Student: Which surface of the target does the binder cover?

Tutor: The target is a NUDIX domain-containing protein from Bacteroidota. The starting binder, a 63-residue minibinder, pairs one strand with an exposed target strand and rests a helix alongside. All structures and binding outcomes here are computed, not measured.

Student: Here is the target: MFNIRVYGLWIMHDHVLLSEEHVKENMVLKFPGGGLEFGEGTIDCLKREFKEELGVEIRIVKHLYTTDFFVRSFLNEKEQVISIYYIVTTNEMYNAIPSFPDIEENRQKFYWQMIAELNPDMFQLPIDKELVKKINGKELEI

And the starting binder, our first working design: SFIEFIAESLEGKGPLEQYKISKDKLIVYFQVTADGKYRQKITLEYDKKKKVYVLERETKKIN

The two are predicted to dock like this:
């Protein structure tokens, strides 16, 4: 089975937004995003995820990277993961409009990380480590 | 600075009620409903140990 994941690097003033969340019993640092659902494209997916997680409307600046090596799902060893990364931007810092206060989600923490200090060792998942190595080594331009 | 950049990018934005800024911290309040009963608080604060700006937000009902 294939699991398609879509992530966005939101860059502002030499910083990139990172998300910290629990996956099973582990703390995982990653870029915001999530799983592609049937009936949507990868850009639709990323826009939906940013609206859900951050309450912001994003624009796609460019495609950055798609995994080109085998990645087994951490959560389901019968699944293979393909991860797709975009550079994104927005005109708003935050635009969350919840209808009721008790719907708030505190499952994620967010950090603005200076890109010049971005380090593969900050990340737990192999694909995120590889992506950051490629950024640090200038193979991927952001 | 990143704090100053963010504060400047918020200037003149429609739902912005107020913000408080210091060297390492920015607190922003947005009115998120037309009736003024709900407010979003966004805190951006530099963590010197982790060397990152920690971003927090919450939506609260106000009196």
């Amino acid at each position: 089975m294939f699991n398609i994941r879509v992530y966005g690097l939101w860059i502002m003033h030499d910083h990139v937004l990172l998300s910290e969340e629990h996956v099973k019993e582990n703390m995982v640092l990653k870029f915001p995003g999530g799983g592609l659902e049937f009936g949507e494209g990868t850009i639709d997916c990323l826009k939906r995820e940013f609206k859900e997680e951050l309450g912001v409307e994003i624009r796609i600046v460019k495609h950055l990277y798609t995994t080109d090596f085998f990645v087994r799902s951490f959560l389901n060893e019968k699944e293979q993961v393909i991860s797709i990364y975009y550079i994104v931007t927005t005109n708003e810092m935050y635009n969350a409009i919840p209808s009721f206060p008790d719907i708030e989600e505190n499952r994620q923490k967010f950090y603005w990380q200076m890109i010049a200090e971005l380090n593969p060792d900050m990340f737990q998942l192999p694909i995120d480590k590889e992506l950051v190595k490629k950024i640090n080594g200038k193979e991927l331009e952001i | 600075s990143f704090i100053e950049f963010i504060a400047e990018s918020l200037e003149g934005k429609g739902p912005l009620e107020q913000y408080k800024i210091s060297k390492d911290k920015l607190i922003v309040y947005f009115q998120v409903t037309a009736d003024g009963k709900y407010r979003q608080k966004i805190t951006l604060e530099y963590d010197k140990k982790k060397k990152v700006y920690v971003l927090e937000r919450e939506t609260k009902k106000i009196n």

True or false: with Q40R/Y53G/E58Q/K61S, the binder is no longer predicted to bind as well.

Tutor: False; it is predicted to bind about as well, so the working design stays. The pose shifts, and binder Arg40 reaches target Phe100 and Pro101 and forms a salt bridge with Asp102. Binder Gly53 gives up the tyrosine's packing against target His15 but keeps the backbone hydrogen bond to Trp112, which needs no side chain. Gains and losses may cancel.

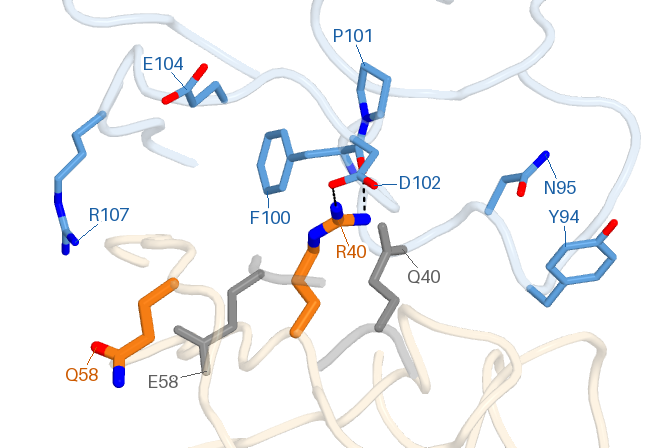
Q40R and E58Q near target Phe100, Pro101, Asp102 and Arg107, with old side chains gray, new ones orange and target residues blue. The close-ups each come from a single predicted structure, whose polar contacts are dashed; the text counts only contacts that most of the models share.

Student: Tell me if G12E/E56D compromises predicted binding.

Tutor: No, it is essentially intact, and the working design stands. Neither binder position holds a steady contact with the target before or after, which probably explains the indifference.

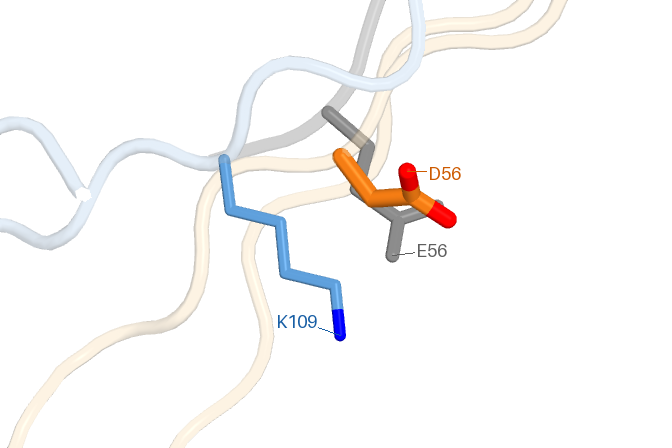
E56D beside target Lys109.

Student: True or false: F5G/K13R/Y38K/K50Q would cost the binder some predicted binding.

Tutor: True, some is lost, so these mutations are dropped. In a shifted pose, binder Arg13 meets target Tyr94, and binder Lys38 trades packing on target Pro101 for a salt bridge with Asp102. But binder Phe5 no longer covers target Met12 and His13. Glycine both removes that ring and favors helix fraying, making it a plausible, unproven culprit.

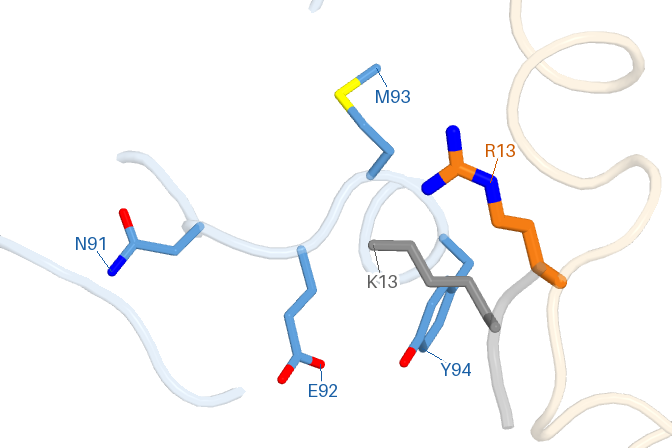
K13R beside target Glu92, Met93 and Tyr94.

Student: Relative to the working design, is the F2D/K50Y/V54M/T59F variant a tighter or a looser binder in the model?

Tutor: Far looser in the model, with no reliable placement on the target. Binder Phe2 normally nestles among target Met12, His13, His15 and Trp112, a site that should suit a small, charged aspartate poorly. Binder Val54, which lies against target Tyr111, also changes, so the blame cannot be pinned down.

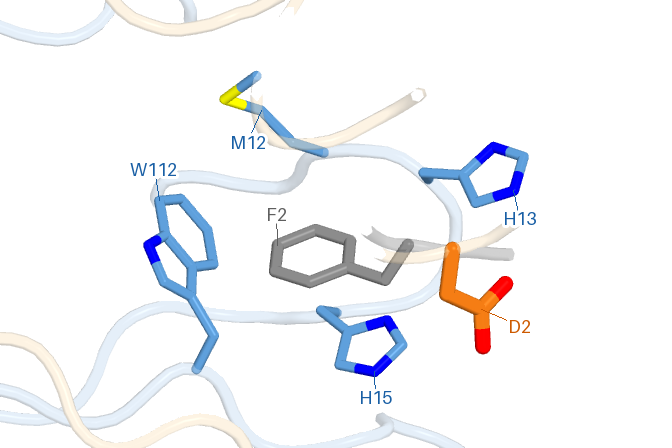
F2D laid onto the working design's pose, with target Met12, His13, His15 and Trp112.

Student: True or false: with G12E/V32L/K50R/V52L, predicted binding falls short of the working design's.

Tutor: False; it is predicted to bind better, and all four mutations enter the working design. Binder Lys50 only grazed target Tyr111, whereas Arg50 lies against that ring, hydrogen-bonds to it and forms a salt bridge with target Glu20. Arginine's flat, charged tip suits an aromatic ring beside an acid. Binder Leu52 keeps Tyr111 but loses target Gln113, binder Leu32 makes no lasting contact, and binder Glu12 sits near the like-charged target Glu92. Arg50 seems the likeliest contributor, though it is not isolated.

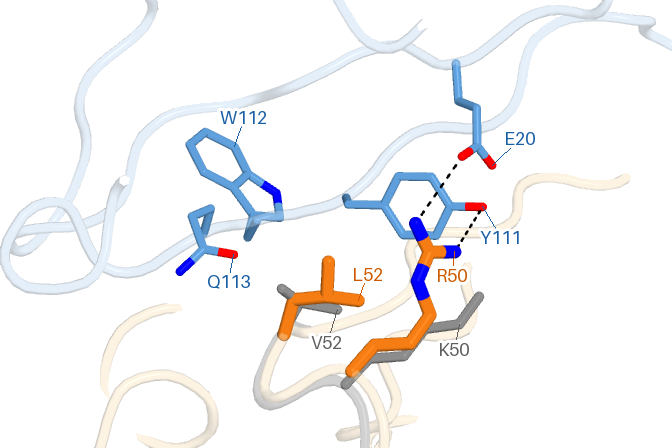
V52L and K50R with target Glu20, Tyr111 and Gln113.

Student: Tell me if F5V/F30R/Y38E/L52I weakens binding in the model.

Tutor: Yes, predicted binding is badly compromised. Binder Val5 still touches target His13 but no longer reaches Met12. Binder Phe2 exchanges His13 for Met12, and binder Arg50 loses its hydrogen bond to target Tyr111. New contacts, from binder Arg30 to target Pro98 and Ser99 and from binder Ile52 to target Gln113, do not compensate. Again, shrinking binder position 5 accompanies a loss.

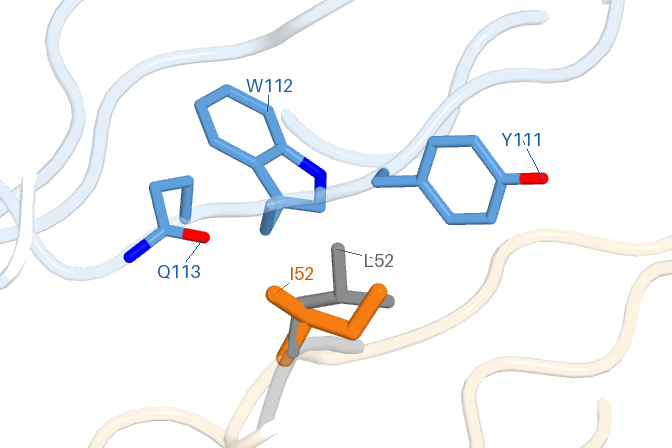
L52I beside target Tyr111, Trp112 and Gln113.

Student: True or false: R50D/L52I/Y53E/R57E would be expected to cost some binding.

Tutor: True, a great deal, and the predicted complex has no dependable pose. Binder Asp50 would put a negative charge where arginine paired with target Glu20. Binder Glu57 cannot donate the side-chain hydrogen bond that arginine gave the backbone of target Leu54, and binder position 53 loses its ring beside target His15. Any of these could matter.

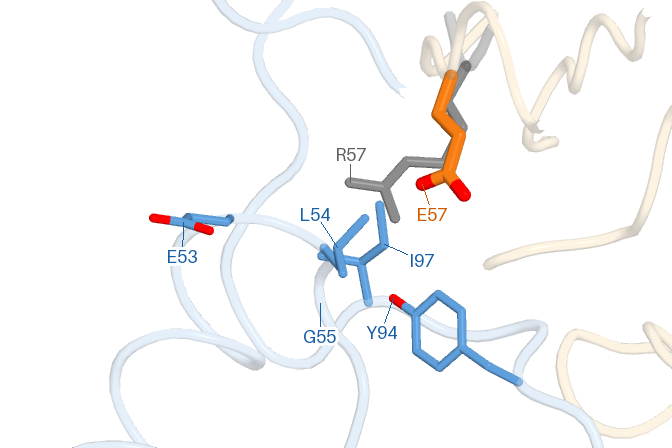
R57E laid onto the working design's pose, near target Glu53, Leu54 and Ile97.

Student: Is the G14Y/L32F/Y38W/Y53N variant predicted to be tighter or looser than the working design?

Tutor: Predicted to be much looser, with no settled binding mode. Of the replaced binder residues, only Tyr53 had steady contacts, with target His15 and Trp112. Yet an earlier variant tolerated glycine there, so losing the ring is an incomplete explanation. The added bulk elsewhere might disturb the fold or the fit.

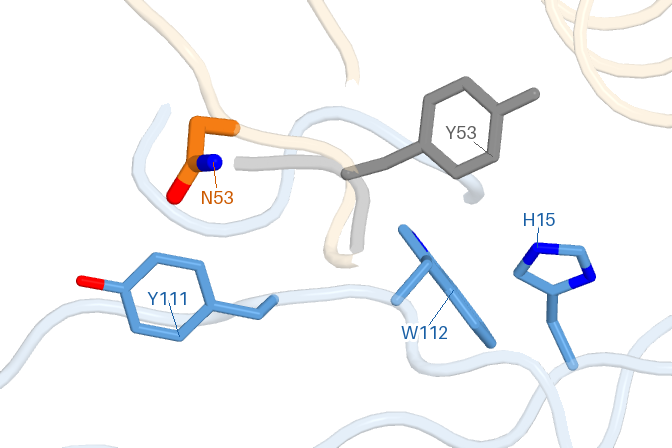
Y53N beside target His15, Tyr111 and Trp112.

Student: True or false: with F2H/L10W, the modelled binder no longer holds the target as well.

Tutor: True, it is predicted to bind far less well and finds no convincing position. Binder Phe2 lay against target His13, His15 and Trp112, and histidine is smaller and more polar. Binder Leu10 touched target Met93, where tryptophan may be too bulky. Either could unsettle the helix.

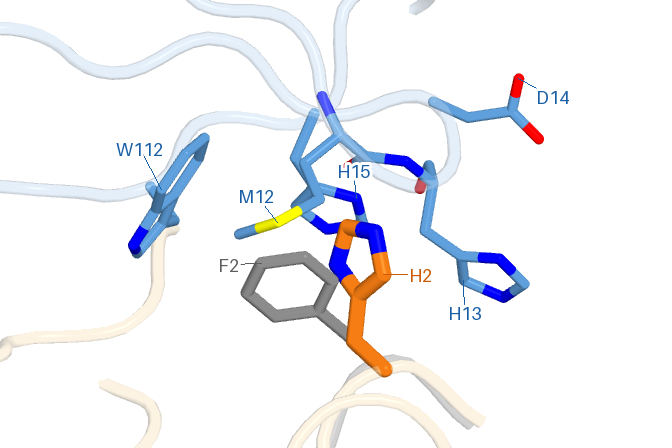
F2H laid onto the working design's pose, near target His13, His15 and Trp112.

Student: Tell me if Q40F/R50N/R57K/T59V compromises expected binding.

Tutor: Yes, the predicted binding is weaker. Binder Asn50 loses arginine's hold on target Glu20 and Tyr111, presumably because it is short and uncharged. Binder Lys57 hydrogen-bonds to the backbone of target Glu53 instead of Leu54, and binder Phe40 picks up target Ala96. The result fits a useful role for Arg50 without proving it.

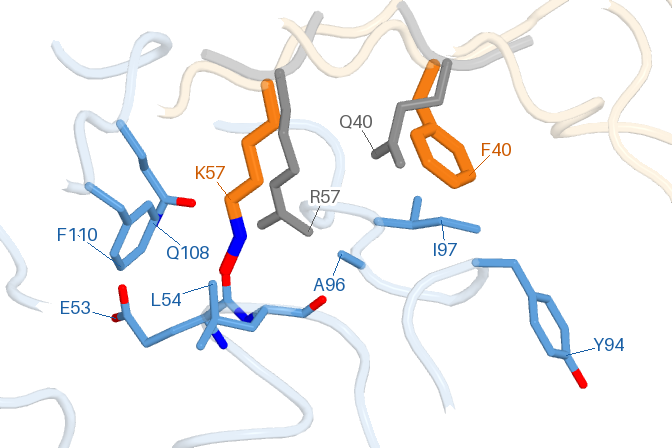
R57K and Q40F with target Glu53, Leu54 and Ala96.

Student: True or false: L32F/L52V would give up some predicted binding.

Tutor: True, predicted binding drops. Binder Phe32 merely brushes target Ser99 and Phe100, while binder Val52 keeps target Tyr111 and regains Gln113. These contacts don't explain the loss, but they suggest that the earlier gain may not belong to binder Arg50 alone.

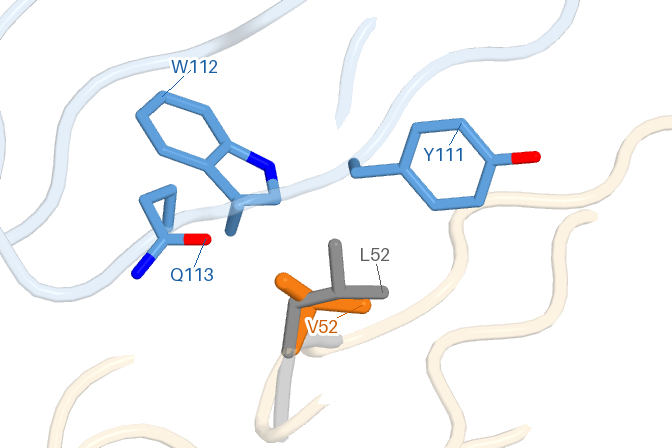
L52V beside target Tyr111, Trp112 and Gln113.

Student: Against the working design, does S1N/T33Q/Y53T/R57E come out tighter or looser in the predictions?

Tutor: Far looser, with no trustworthy predicted pose. Binder Ser1 and Thr33 had little or no contact to lose. Threonine removes binder Tyr53's ring from target His15, and binder Glu57 would face backbone carbonyls around target Leu54, poor partners for an acid. Both variants with Glu57 also change binder position 53, so the effects stay entangled.

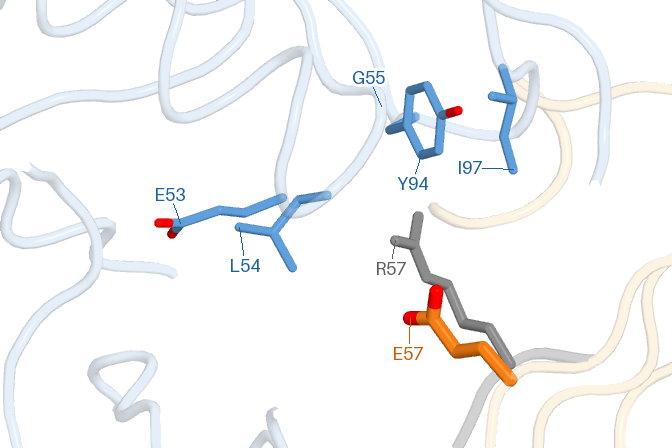
R57E laid onto the working design's pose, with target Glu53, Leu54 and Gly55.

Student: True or false: with F2Q/Y38K/L52R/L55Y, the binder is no longer expected to match the working design.

Tutor: True; predicted binding is far weaker and the placement is uncertain. Binder Leu55 hydrogen-bonds through its backbone to target Phe110 and tucks its side chain against Phe110 and Trp112, where tyrosine may not fit. The binder also puts polar residues in place of Phe2, by target Trp112, and Leu52, by target Tyr111, so much of its nonpolar packing is disturbed at once.

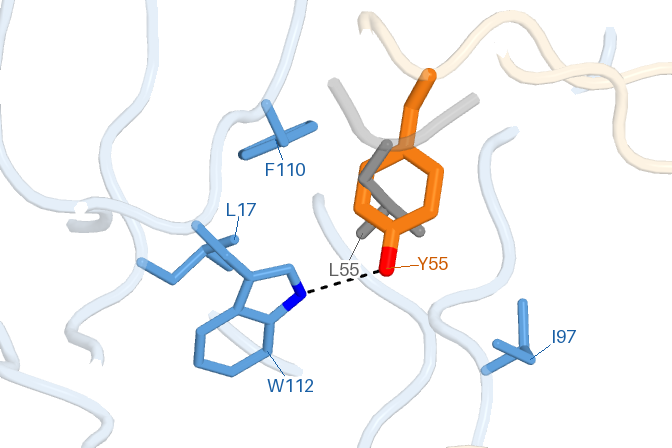
L55Y among target Leu17, Ile97, Phe110 and Trp112.

Student: Tell me if F5Y/S9V harms modelled binding.

Tutor: No, predicted binding stays about level, and the working design is unchanged. Binder Tyr5 covers target Met12 and His13 as phenylalanine did, and binder Val9 rests more firmly on target Met93 than serine did. Together with the glycine and valine variants, this suggests that binder position 5 prefers a large ring.

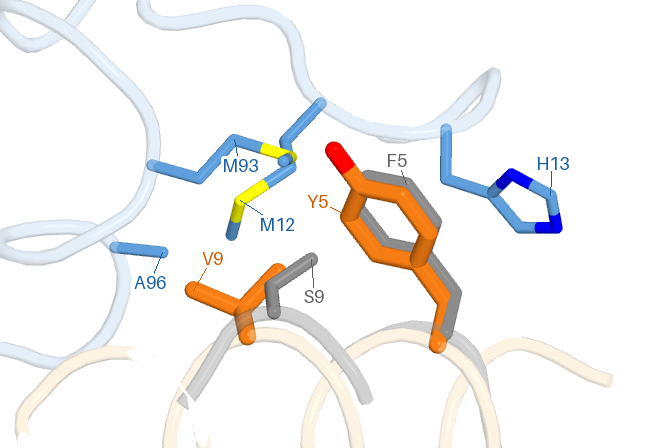
F5Y and S9V with target Met12, His13 and Met93.

Student: True or false: I6D/L32E/Y38L/Y53N would cost binding, as computed.

Tutor: True, the computed loss is large, and no clear pose emerges. Binder Ile6 sat against target Met12 and Met93, and burying aspartate between methionines should be costly. Binder Tyr53 is again replaced by asparagine beside target His15, so Asp6 is not the only suspect.

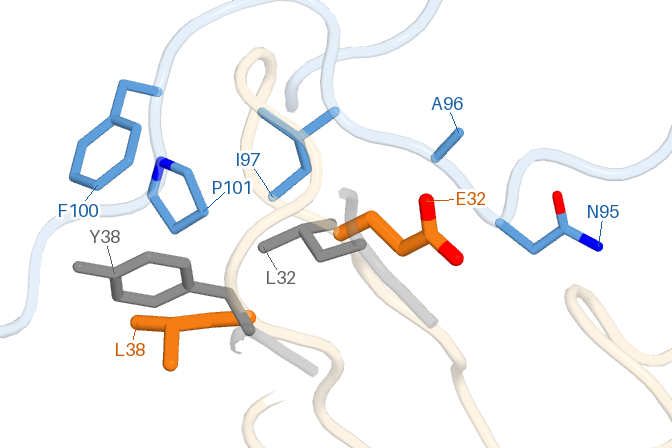
L32E and Y38L laid onto the working design's pose, near target Ile97, Phe100 and Pro101.

Student: Relative to the working design, is F2I/R50T a tighter or a looser predicted binder?

Tutor: Much looser, and the model cannot place it with confidence. Binder Ile2 is still hydrophobic but offers no flat face to target His13, His15 and Trp112. Binder Thr50 lacks the reach and charge to pair with target Glu20. Their separate costs are unknown.

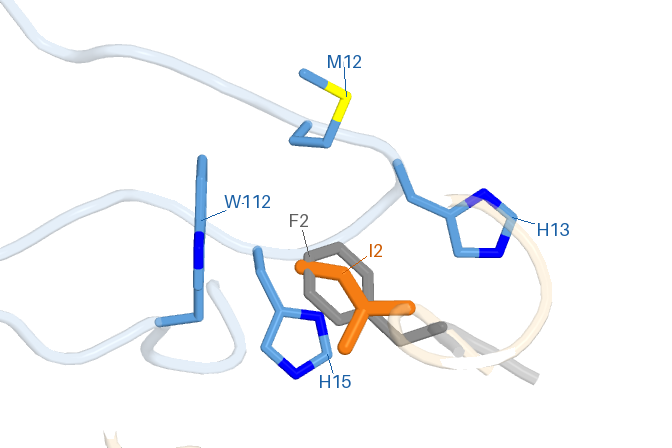
F2I beside target His13, His15 and Trp112.

Student: True or false: with Y38W/R57L, the binder is no longer predicted to bind as well as the working design.

Tutor: False; predicted binding improves, and this becomes the working design. The pose shifts. Binder position 38, previously without steady contact, now lays tryptophan against target Ile103, Glu104 and Glu105. Binder Leu57 leaves target Leu54 to pack against Phe110 and form a backbone hydrogen bond with Gln108, extending the strand pairing. Binder Glu56 gains a salt bridge with target Arg107, binder Leu55 reaches target Ile97, and binder Glu12 meets target Tyr94, although binder Arg50 loses its hydrogen bond to target Tyr111. Y38W also appeared in a much poorer variant, so its value may depend on its companions.

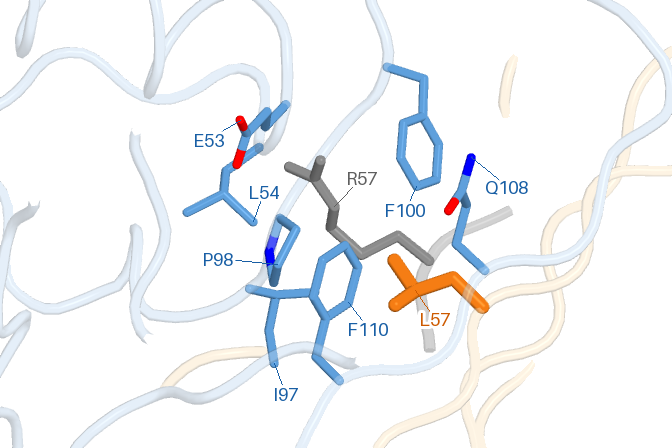
R57L with target Leu54, Ile97, Gln108 and Phe110.

Student: Which design is best overall?

Tutor: That one, carrying G12E/V32L/Y38W/K50R/V52L/R57L. It is predicted to bind far better than the start, with a confidently modelled interface.

Its sequence is: SFIEFIAESLEEKGPLEQYKISKDKLIVYFQLTADGKWRQKITLEYDKKRKLYVLELETKKIN

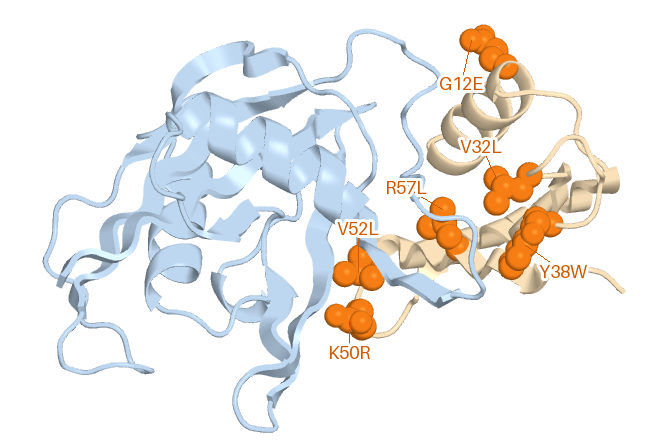
The final complex, with the target pale blue, the binder pale orange and side chains that differ from the start as orange spheres.

Student: So what does this target want from a binder?

Tutor: The predictions favor a long strand pairing, with the backbones of binder Tyr53, Leu55, Leu57 and Thr59 bonded to target Trp112, Phe110, Gln108 and Asn106, respectively. Along it they favor leucines at binder positions 55 and 57 against target Phe110, and nonpolar binder Leu52 and Val54 against target Tyr111. Binder Arg50 and Glu56 supply complementary charges for target Glu20 and Arg107, and binder Trp38 covers the target loop around Ile103.

On the binder helix, they favor phenylalanine at position 2 against target His13, His15 and Trp112, phenylalanine or tyrosine at 5 over target Met12, and aliphatic residues at 6 and 10 by target Ile97.

They disfavor replacing binder Phe2, shrinking position 5, shortening Arg50, or putting acids at 6 or 57. Binder Tyr53 is safest kept, although glycine was tolerated once. Every variant combines mutations, so these preferences are inferences.